The target is a DUF3071 domain-containing protein from Buchananella hordeovulneris, possibly a single domain of it. The site consists of an exposed strand, the helix leading into it and a second helix nearby.

The target sequence is: MALVGERWAAVGRAALVVVGQDGVELSLPFHAIQHVSWQEEKGRWQVRLVDPQLVPLDLVPATSEIDDFARALVDAVEHATVYSLTRQLGQGRWVRVTVRQDEAGRLAVDAVGTAQPGVDDAAVAAVVRQARGHVGMDT

The starting minibinder is: MNITREEALEIAKDLFPGHPETWRDILYAYDNGDLRYEIVDTKSGNRWRILTFVYPSGEIAEAQARLPN

Co-folded model of the target and the binder:
């Protein structure tokens, strides 16, 4: 998919790849991607990473032909996901624990949501234990 | 949604291995009509088991497990 600034994004076999004039600028494994969303107001894909300390990747298309890229990327991120457990915690708070796999089949667990520290800690820990238990990971 | 109580228990053991307290909560949800079970095919060609249930506390949970293709 052509990007603004003479760059290209491609969905590889194991990673999202951004290529510039000087070669590969970024290779982002699908299991490092938490979520992909289209931001209609800005005309861009936002790629949110599993590590919340990392800045989201913005992909601004230079073409109207985006559907094949979008579907391939969403499909690749979904394929890296093996288990997800979401629990409503009350008062609009929630937690989602997701188990993802890399290309070697190694598993990693992430937790996202609006859980309140000191209030929801036991519930979050229980959800993490349940998700890890499903895939045979020690907690 | 057309599963037996026995099937609900087997699904609970598959989704929550080693958590018999959660199996009891899932059966409680089944008995109260607060359990939904689906197998969904996504556009990517993946198949997912999706179990949604309500804990005795009133909290809602949803488990999604990818099935082999």
């Amino acid at each position: 998919m052509a990007l603004v600034g003479e760059r290209w994004a491609a969905v590889g076999r194991a990673a999202l790849v951004v290529v510039g004039q000087d070669g590969v600028e970024l290779s982002l494994p699908f299991h490092a991607i938490q979520h992909v969303s289209w931001q209609e107001e800005k005309g861009r894909w936002q790629v949110r990473l599993v590590d919340p300390q990392l800045v989201p990747l913005d992909l601004v298309p230079a073409t109207s032909e985006i559907d094949d890229f979008a579907r391939a990327l969403v499909d690749a991120v979904e394929h890296a996901t093996v288990y997800s457990l979401t629990r409503q915690l009350g008062q609009g708070r929630w937690v989602r624990v997701t188990v993802r796999q890399d290309e070697a089949g190694r598993l990693a667990v992430d937790a996202v949501g609006t859980a309140q520290p000191g209030v929801d800690d036991a519930a979050v820990a229980a959800v993490v234990r349940q998700a890890r238990g499903h895939v045979g990971m020690d907690t | 949604m057309n599963i037996t109580r026995e099937e609900a228990l087997e699904i609970a053991k598959d989704l929550f291995p080693g958590h018999p307290e959660t199996w009891r909560d899932i059966l409680y949800a089944y008995d109260n009509g607060d359990l939904r079970y689906e197998i969904v095919d996504t556009k990517s060609g993946n198949r997912w088991r999706i179990l949604t249930f309500v804990y005795p506390s009133g909290e809602i949970a949803e488990a999604q497990a990818r099935l082999p293709n």

All structures and binding effects here are computed, not measured, and may be mistaken.

The binder's third strand pairs with target residues Val82 to Gln88. Its first two strands reach target Asp75 and Glu78, while its first helix and following loop meet target Gln130 and His134. Below, residues numbered up to 69 are the binder's, and higher numbers are the target's.

Problem: What is the predicted binding verdict on p.Ala63Phe?

Solution: Very unfavorable. Ala63, on the pairing strand, rests against target Tyr83. With phenylalanine, no reliable complex emerges, probably because the ring has too little room.

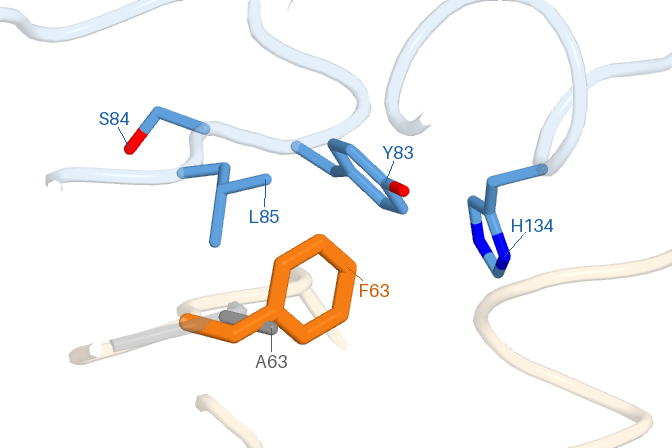
The p.Ala63Phe substitution near target Tyr83, Leu85 and His134, with the old side chain gray, the new orange and target residues blue. The close-ups each come from a single predicted structure, whose polar contacts are dashed; the description keeps to bonds found in a majority of the models.

Problem: Is p.Leu15Met/p.Lys43Met/p.Glu59Asp predicted to outperform the best design so far?

Solution: No, it underperforms. The binder sits differently, and position 15 loses its backbone hydrogen bonds to Tyr83 and His134. Met43 grazes Ala70 and Val74, where lysine had no stable contact. Asp59 keeps glutamate's salt bridge to Arg87 and also touches Leu85. No single substitution can be blamed.

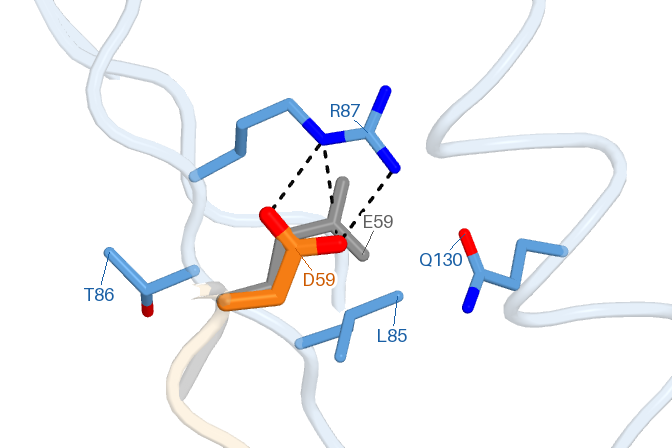
The p.Glu59Asp substitution near target Leu85 and Arg87, with the old binder laid onto the new pose.

Problem: Should we expect p.Leu15Ser to bind worse than the best design so far?

Solution: No, about the same. This first-helix residue bonds to Tyr83 and His134 through its backbone, and serine keeps both bonds.

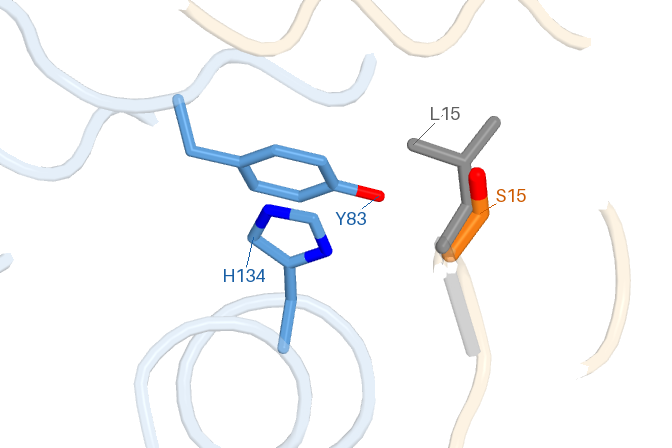
The p.Leu15Ser substitution beside target Tyr83 and His134.

Problem: What is the computed verdict on p.Ala65Gly?

Solution: Much weaker binding. Ala65 also lies against Tyr83, and without its methyl group the complex cannot be placed with confidence. Glycine probably both leaves a gap and loosens the pairing strand.

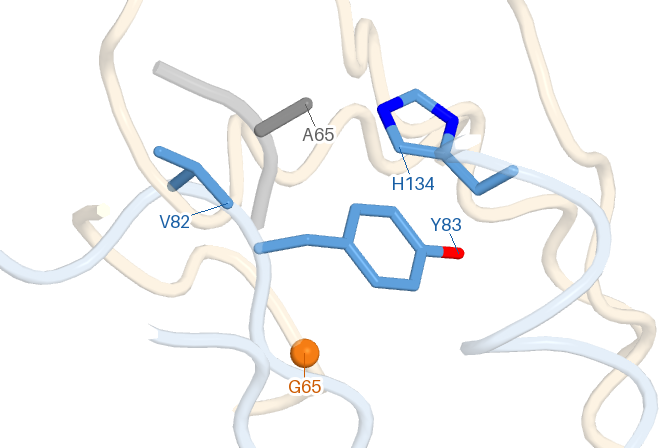
The p.Ala65Gly mutant laid onto the earlier pose, near target Val82, Tyr83 and His134.

Problem: Does p.Ala61Gly outperform the best design so far in the prediction?

Solution: No, it falls behind. Ala61, on the same strand, brushes Thr86 and Arg87, and glycine brushes only Thr86. With so little contact lost, added backbone flexibility may be the greater cost.

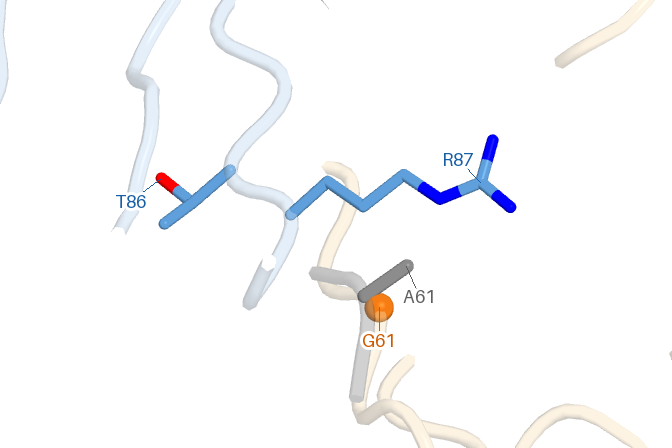
The p.Ala61Gly substitution opposite target Thr86 and Arg87.

Problem: Should we expect p.Ala63Met to bind worse than the best design so far?

Solution: Yes, far worse. Alanine's fit against Tyr83 again gives way to an uncertain complex. Even a flexible hydrophobic chain seems too large here.

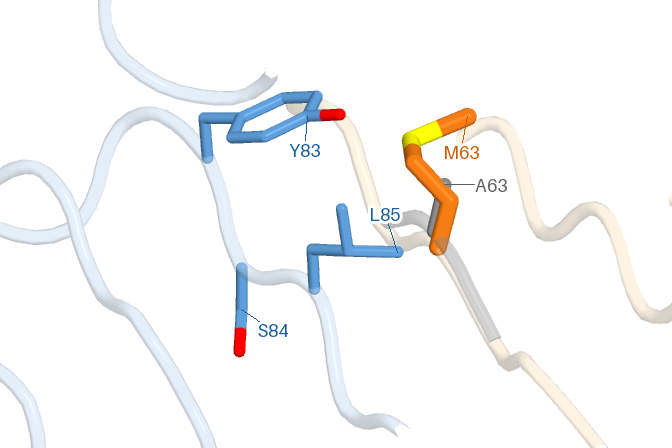
The p.Ala63Met substitution beside target Tyr83, Ser84 and Leu85.

Problem: What is the predicted verdict on p.Phe16Ala/p.Pro17Ser/p.Ala63Trp?

Solution: Strongly unfavorable, with no dependable binding arrangement. In the binder's loop, Phe16 had covered Leu85 and Gln130, and Pro17 had met Gly133 and His134. Tryptophan in alanine's place against Tyr83 could be enough to explain this, so we cannot judge the loop substitutions separately.

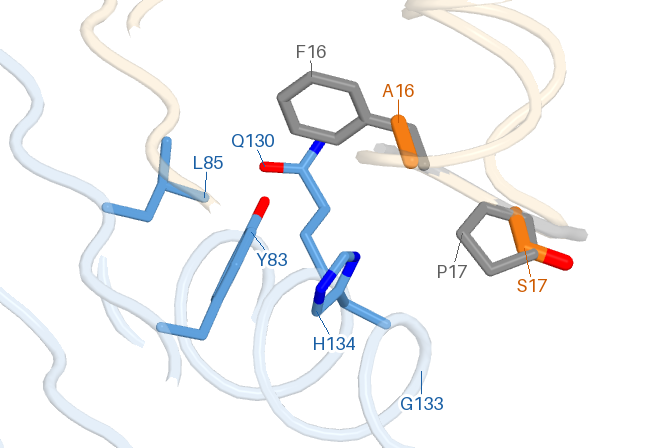
The p.Phe16Ala and p.Pro17Ser substitutions laid onto the earlier pose, near target Leu85, Gln130 and His134.

Problem: Is p.Ser44Asn predicted to outperform the best design so far?

Solution: No, they perform alike. Ser44, in a loop, touches Asp75 and hydrogen-bonds to Glu78. Asparagine keeps only the Asp75 contact, suggesting that this bond is dispensable.

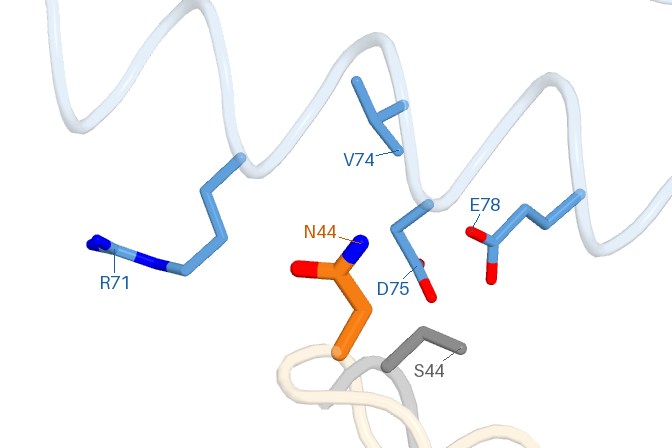
The p.Ser44Asn substitution near target Asp75 and Glu78.

Problem: Should we expect p.Asn46Gln to bind worse than the best design so far?

Solution: Yes, worse. Asn46, on the second strand, hydrogen-bonds to Glu78. Glutamine, one carbon longer, bonds to and leans against His79 instead. The shorter amide apparently fits this helix better.

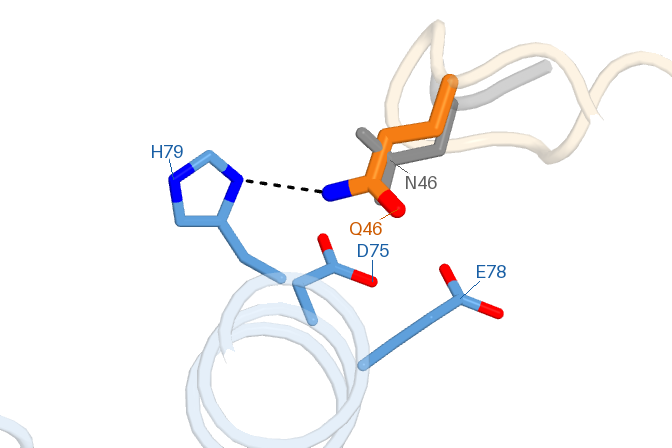
The p.Asn46Gln substitution near target Glu78 and His79.

Problem: What is the computed verdict on p.Leu15Met?

Solution: No real change. Both backbone bonds survive, although neighboring Asp14 loses its own to His134. The earlier triple mutant containing Met15 therefore probably suffered from its other substitutions, or from the combination.

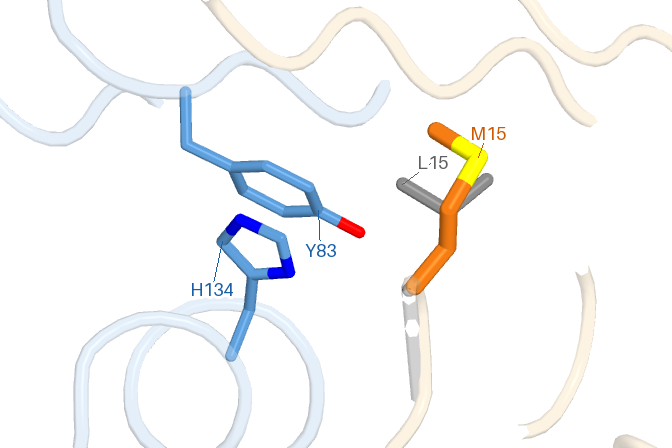
The p.Leu15Met substitution beside target Tyr83 and His134.

Problem: Is p.Ala61Ser predicted to outperform the best design so far?

Solution: Yes, and it is carried forward. Where alanine made glancing contact, serine hydrogen-bonds to the backbone of Thr86, and binder Tyr55 gains a bond to Arg87. These additions plausibly reinforce the strand pairing.

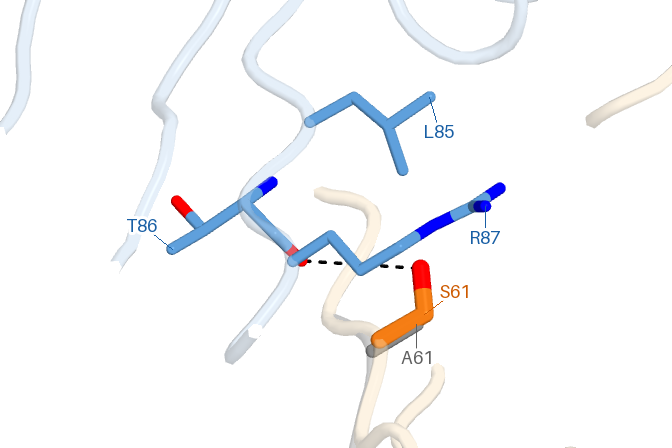
The p.Ala61Ser substitution opposite target Thr86 and Arg87.

Problem: Should we expect p.Tyr55Leu to bind worse than the best design so far, which now carries Ser61?

Solution: Yes, it should. Tyr55, on the second strand, lies against Arg87 and hydrogen-bonds to it and to Gln130. Leucine still touches Arg87 but has no hydroxyl for those bonds. A new bond from Ser61 to Arg87 apparently does not compensate.

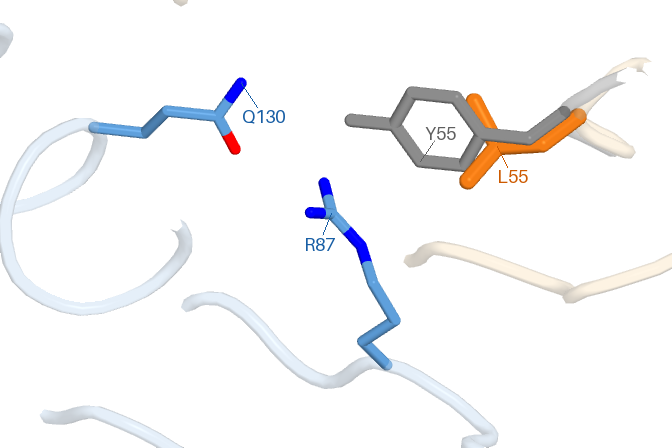
The p.Tyr55Leu substitution near target Arg87 and Gln130.

Problem: What is the predicted verdict on p.His19Tyr?

Solution: Far weaker binding. His19, in the loop after the first helix, touches Arg129 and Gln130, while tyrosine touches only Gln130. The larger ring may fit poorly, but the contacts hardly explain so large a drop.

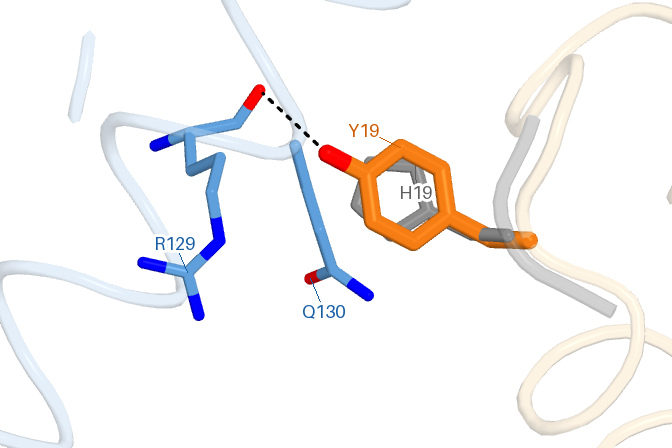
The p.His19Tyr substitution near target Arg129 and Gln130.

Problem: Is p.His19Lys/p.Ser44Ala/p.Tyr55Asn predicted to outperform the best design so far?

Solution: No, it does far worse, and its placement is uncertain. The substitutions disturb three patches at once: His19 against Arg129 and Gln130, Ser44 against Asp75 and Glu78, and Tyr55 against Arg87 and Gln130. Their separate costs are unknown.

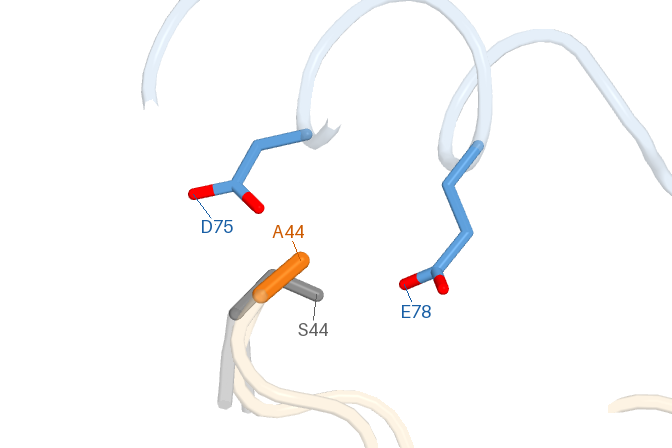
The p.Ser44Ala substitution laid onto the earlier pose, near target Asp75 and Glu78.

Problem: With Ser61 present, should we expect p.Leu15Ser to bind worse than the best design so far?

Solution: Yes, far worse. Position 15 keeps its backbone bond to His134 but loses the one to Tyr83, while Ser61 gains a bond to Arg87. This substitution was harmless before, so its effect depends on the rest of the binder. Perhaps leucine helps hold the helix in place in this version.

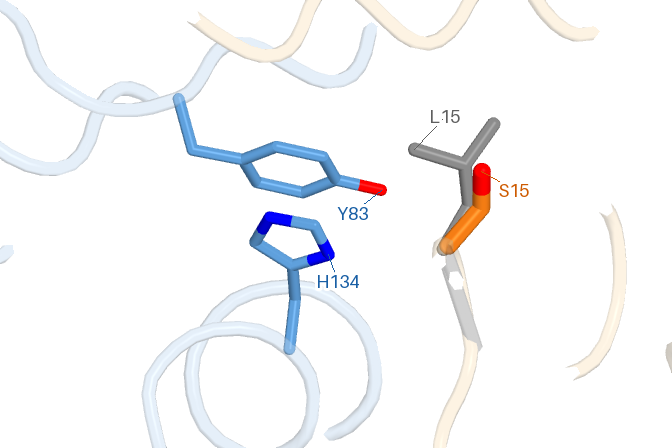
The p.Leu15Ser substitution near target Tyr83 and His134.

Problem: What is the computed verdict on p.Tyr55Leu/p.Ser61Met/p.Gln64Arg?

Solution: Favorable, with stronger binding, and all three are kept. Leu55 gives up tyrosine's hydrogen bonds and only skims Arg87. Met61 trades serine's bond to Thr86 for contact with Arg87, and Arg64 keeps glutamine's backbone pairing with Ser84. Since Leu55 alone was harmful, methionine may be taking over the job of covering Arg87, but neither Met61 nor Arg64 is tested alone.

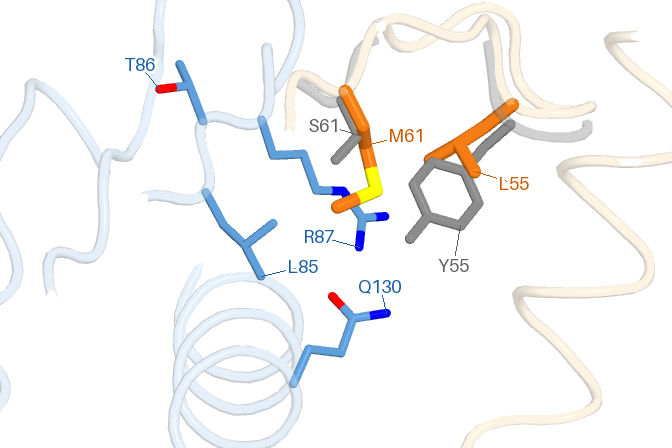
The p.Ser61Met and p.Tyr55Leu substitutions near target Leu85, Arg87 and Gln130.

Problem: Is p.His19Gln predicted to outperform the best design so far?

Solution: No, they are about level. By now His19 touches only Gln130, and glutamine does likewise, though Asp14 loses its backbone bond to His134. A polar side chain of similar size seems sufficient.

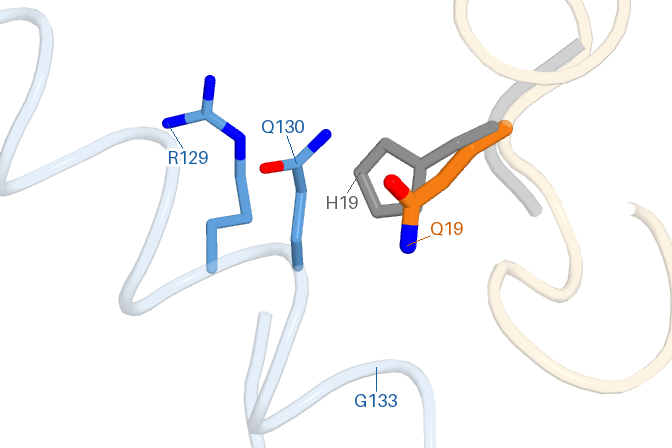
The p.His19Gln substitution near target Arg129, Gln130 and Gly133.

Problem: Should we expect p.Lys43Gly to bind worse than the best design so far?

Solution: No, it should bind better, and it is kept. Neither residue at this first-strand position makes lasting target contact, but the neighbors shift. Ser44 gains a hydrogen bond to Asp75, Trp48 gains one to Glu78, and Asn46 now rests against Glu78 instead of bonding to it. Glycine may let the adjoining turn settle against the target helix.

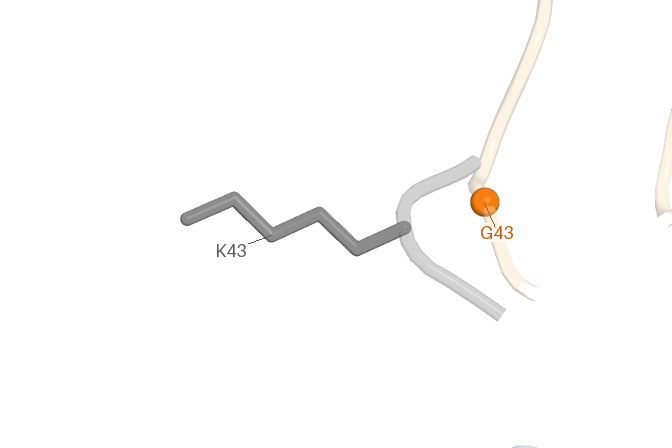
The p.Lys43Gly substitution, with no target residue close enough to be drawn.

The best design overall carries p.Lys43Gly/p.Tyr55Leu/p.Ser61Met/p.Gln64Arg, with Met61 replacing the original alanine. It is predicted to bind far better than the start, through a confidently modelled interface.

Its sequence is: MNITREEALEIAKDLFPGHPETWRDILYAYDNGDLRYEIVDTGSGNRWRILTFVLPSGEIMEARARLPN

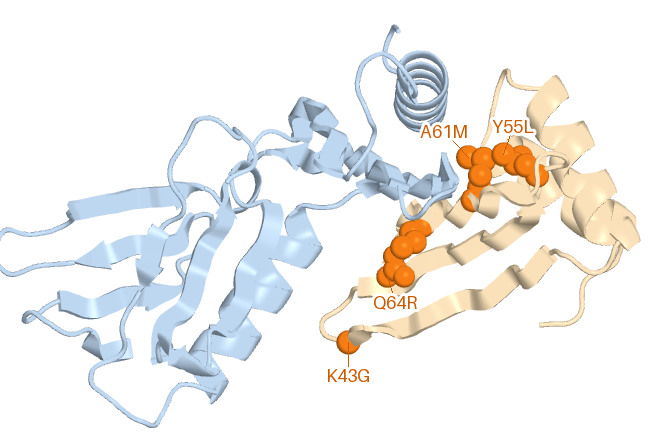
The whole final complex, with the target pale blue, the binder pale orange and side chains that differ from the start as orange spheres.

What does this target want? The predictions favor a binder strand whose residues 60, 62, 64 and 66 pair with the backbone of target Gln88, Thr86, Ser84 and Val82. They favor alanine at 63 and 65 against Tyr83, and disfavor bulk at 63 and glycine at 61 or 65. Target Arg87 takes a salt bridge from Glu59 and cover from either Tyr55 alongside Ser61, or Met61 in combination with Leu55 and Arg64.

At the helix bearing Asp75 and Glu78, the predictions favor glycine at 43, followed by hydrogen-bonding side chains: a small polar residue at 44, asparagine rather than glutamine at 46, and the unchanged Trp48. On the other flank, the best design retains Phe16 and Pro17 against target Leu85, Gln130 and His134. Position 19 accepts histidine or glutamine but disfavors tyrosine, and leucine is safer than serine at 15, where a substitution tolerated in one design is predicted to be costly in another.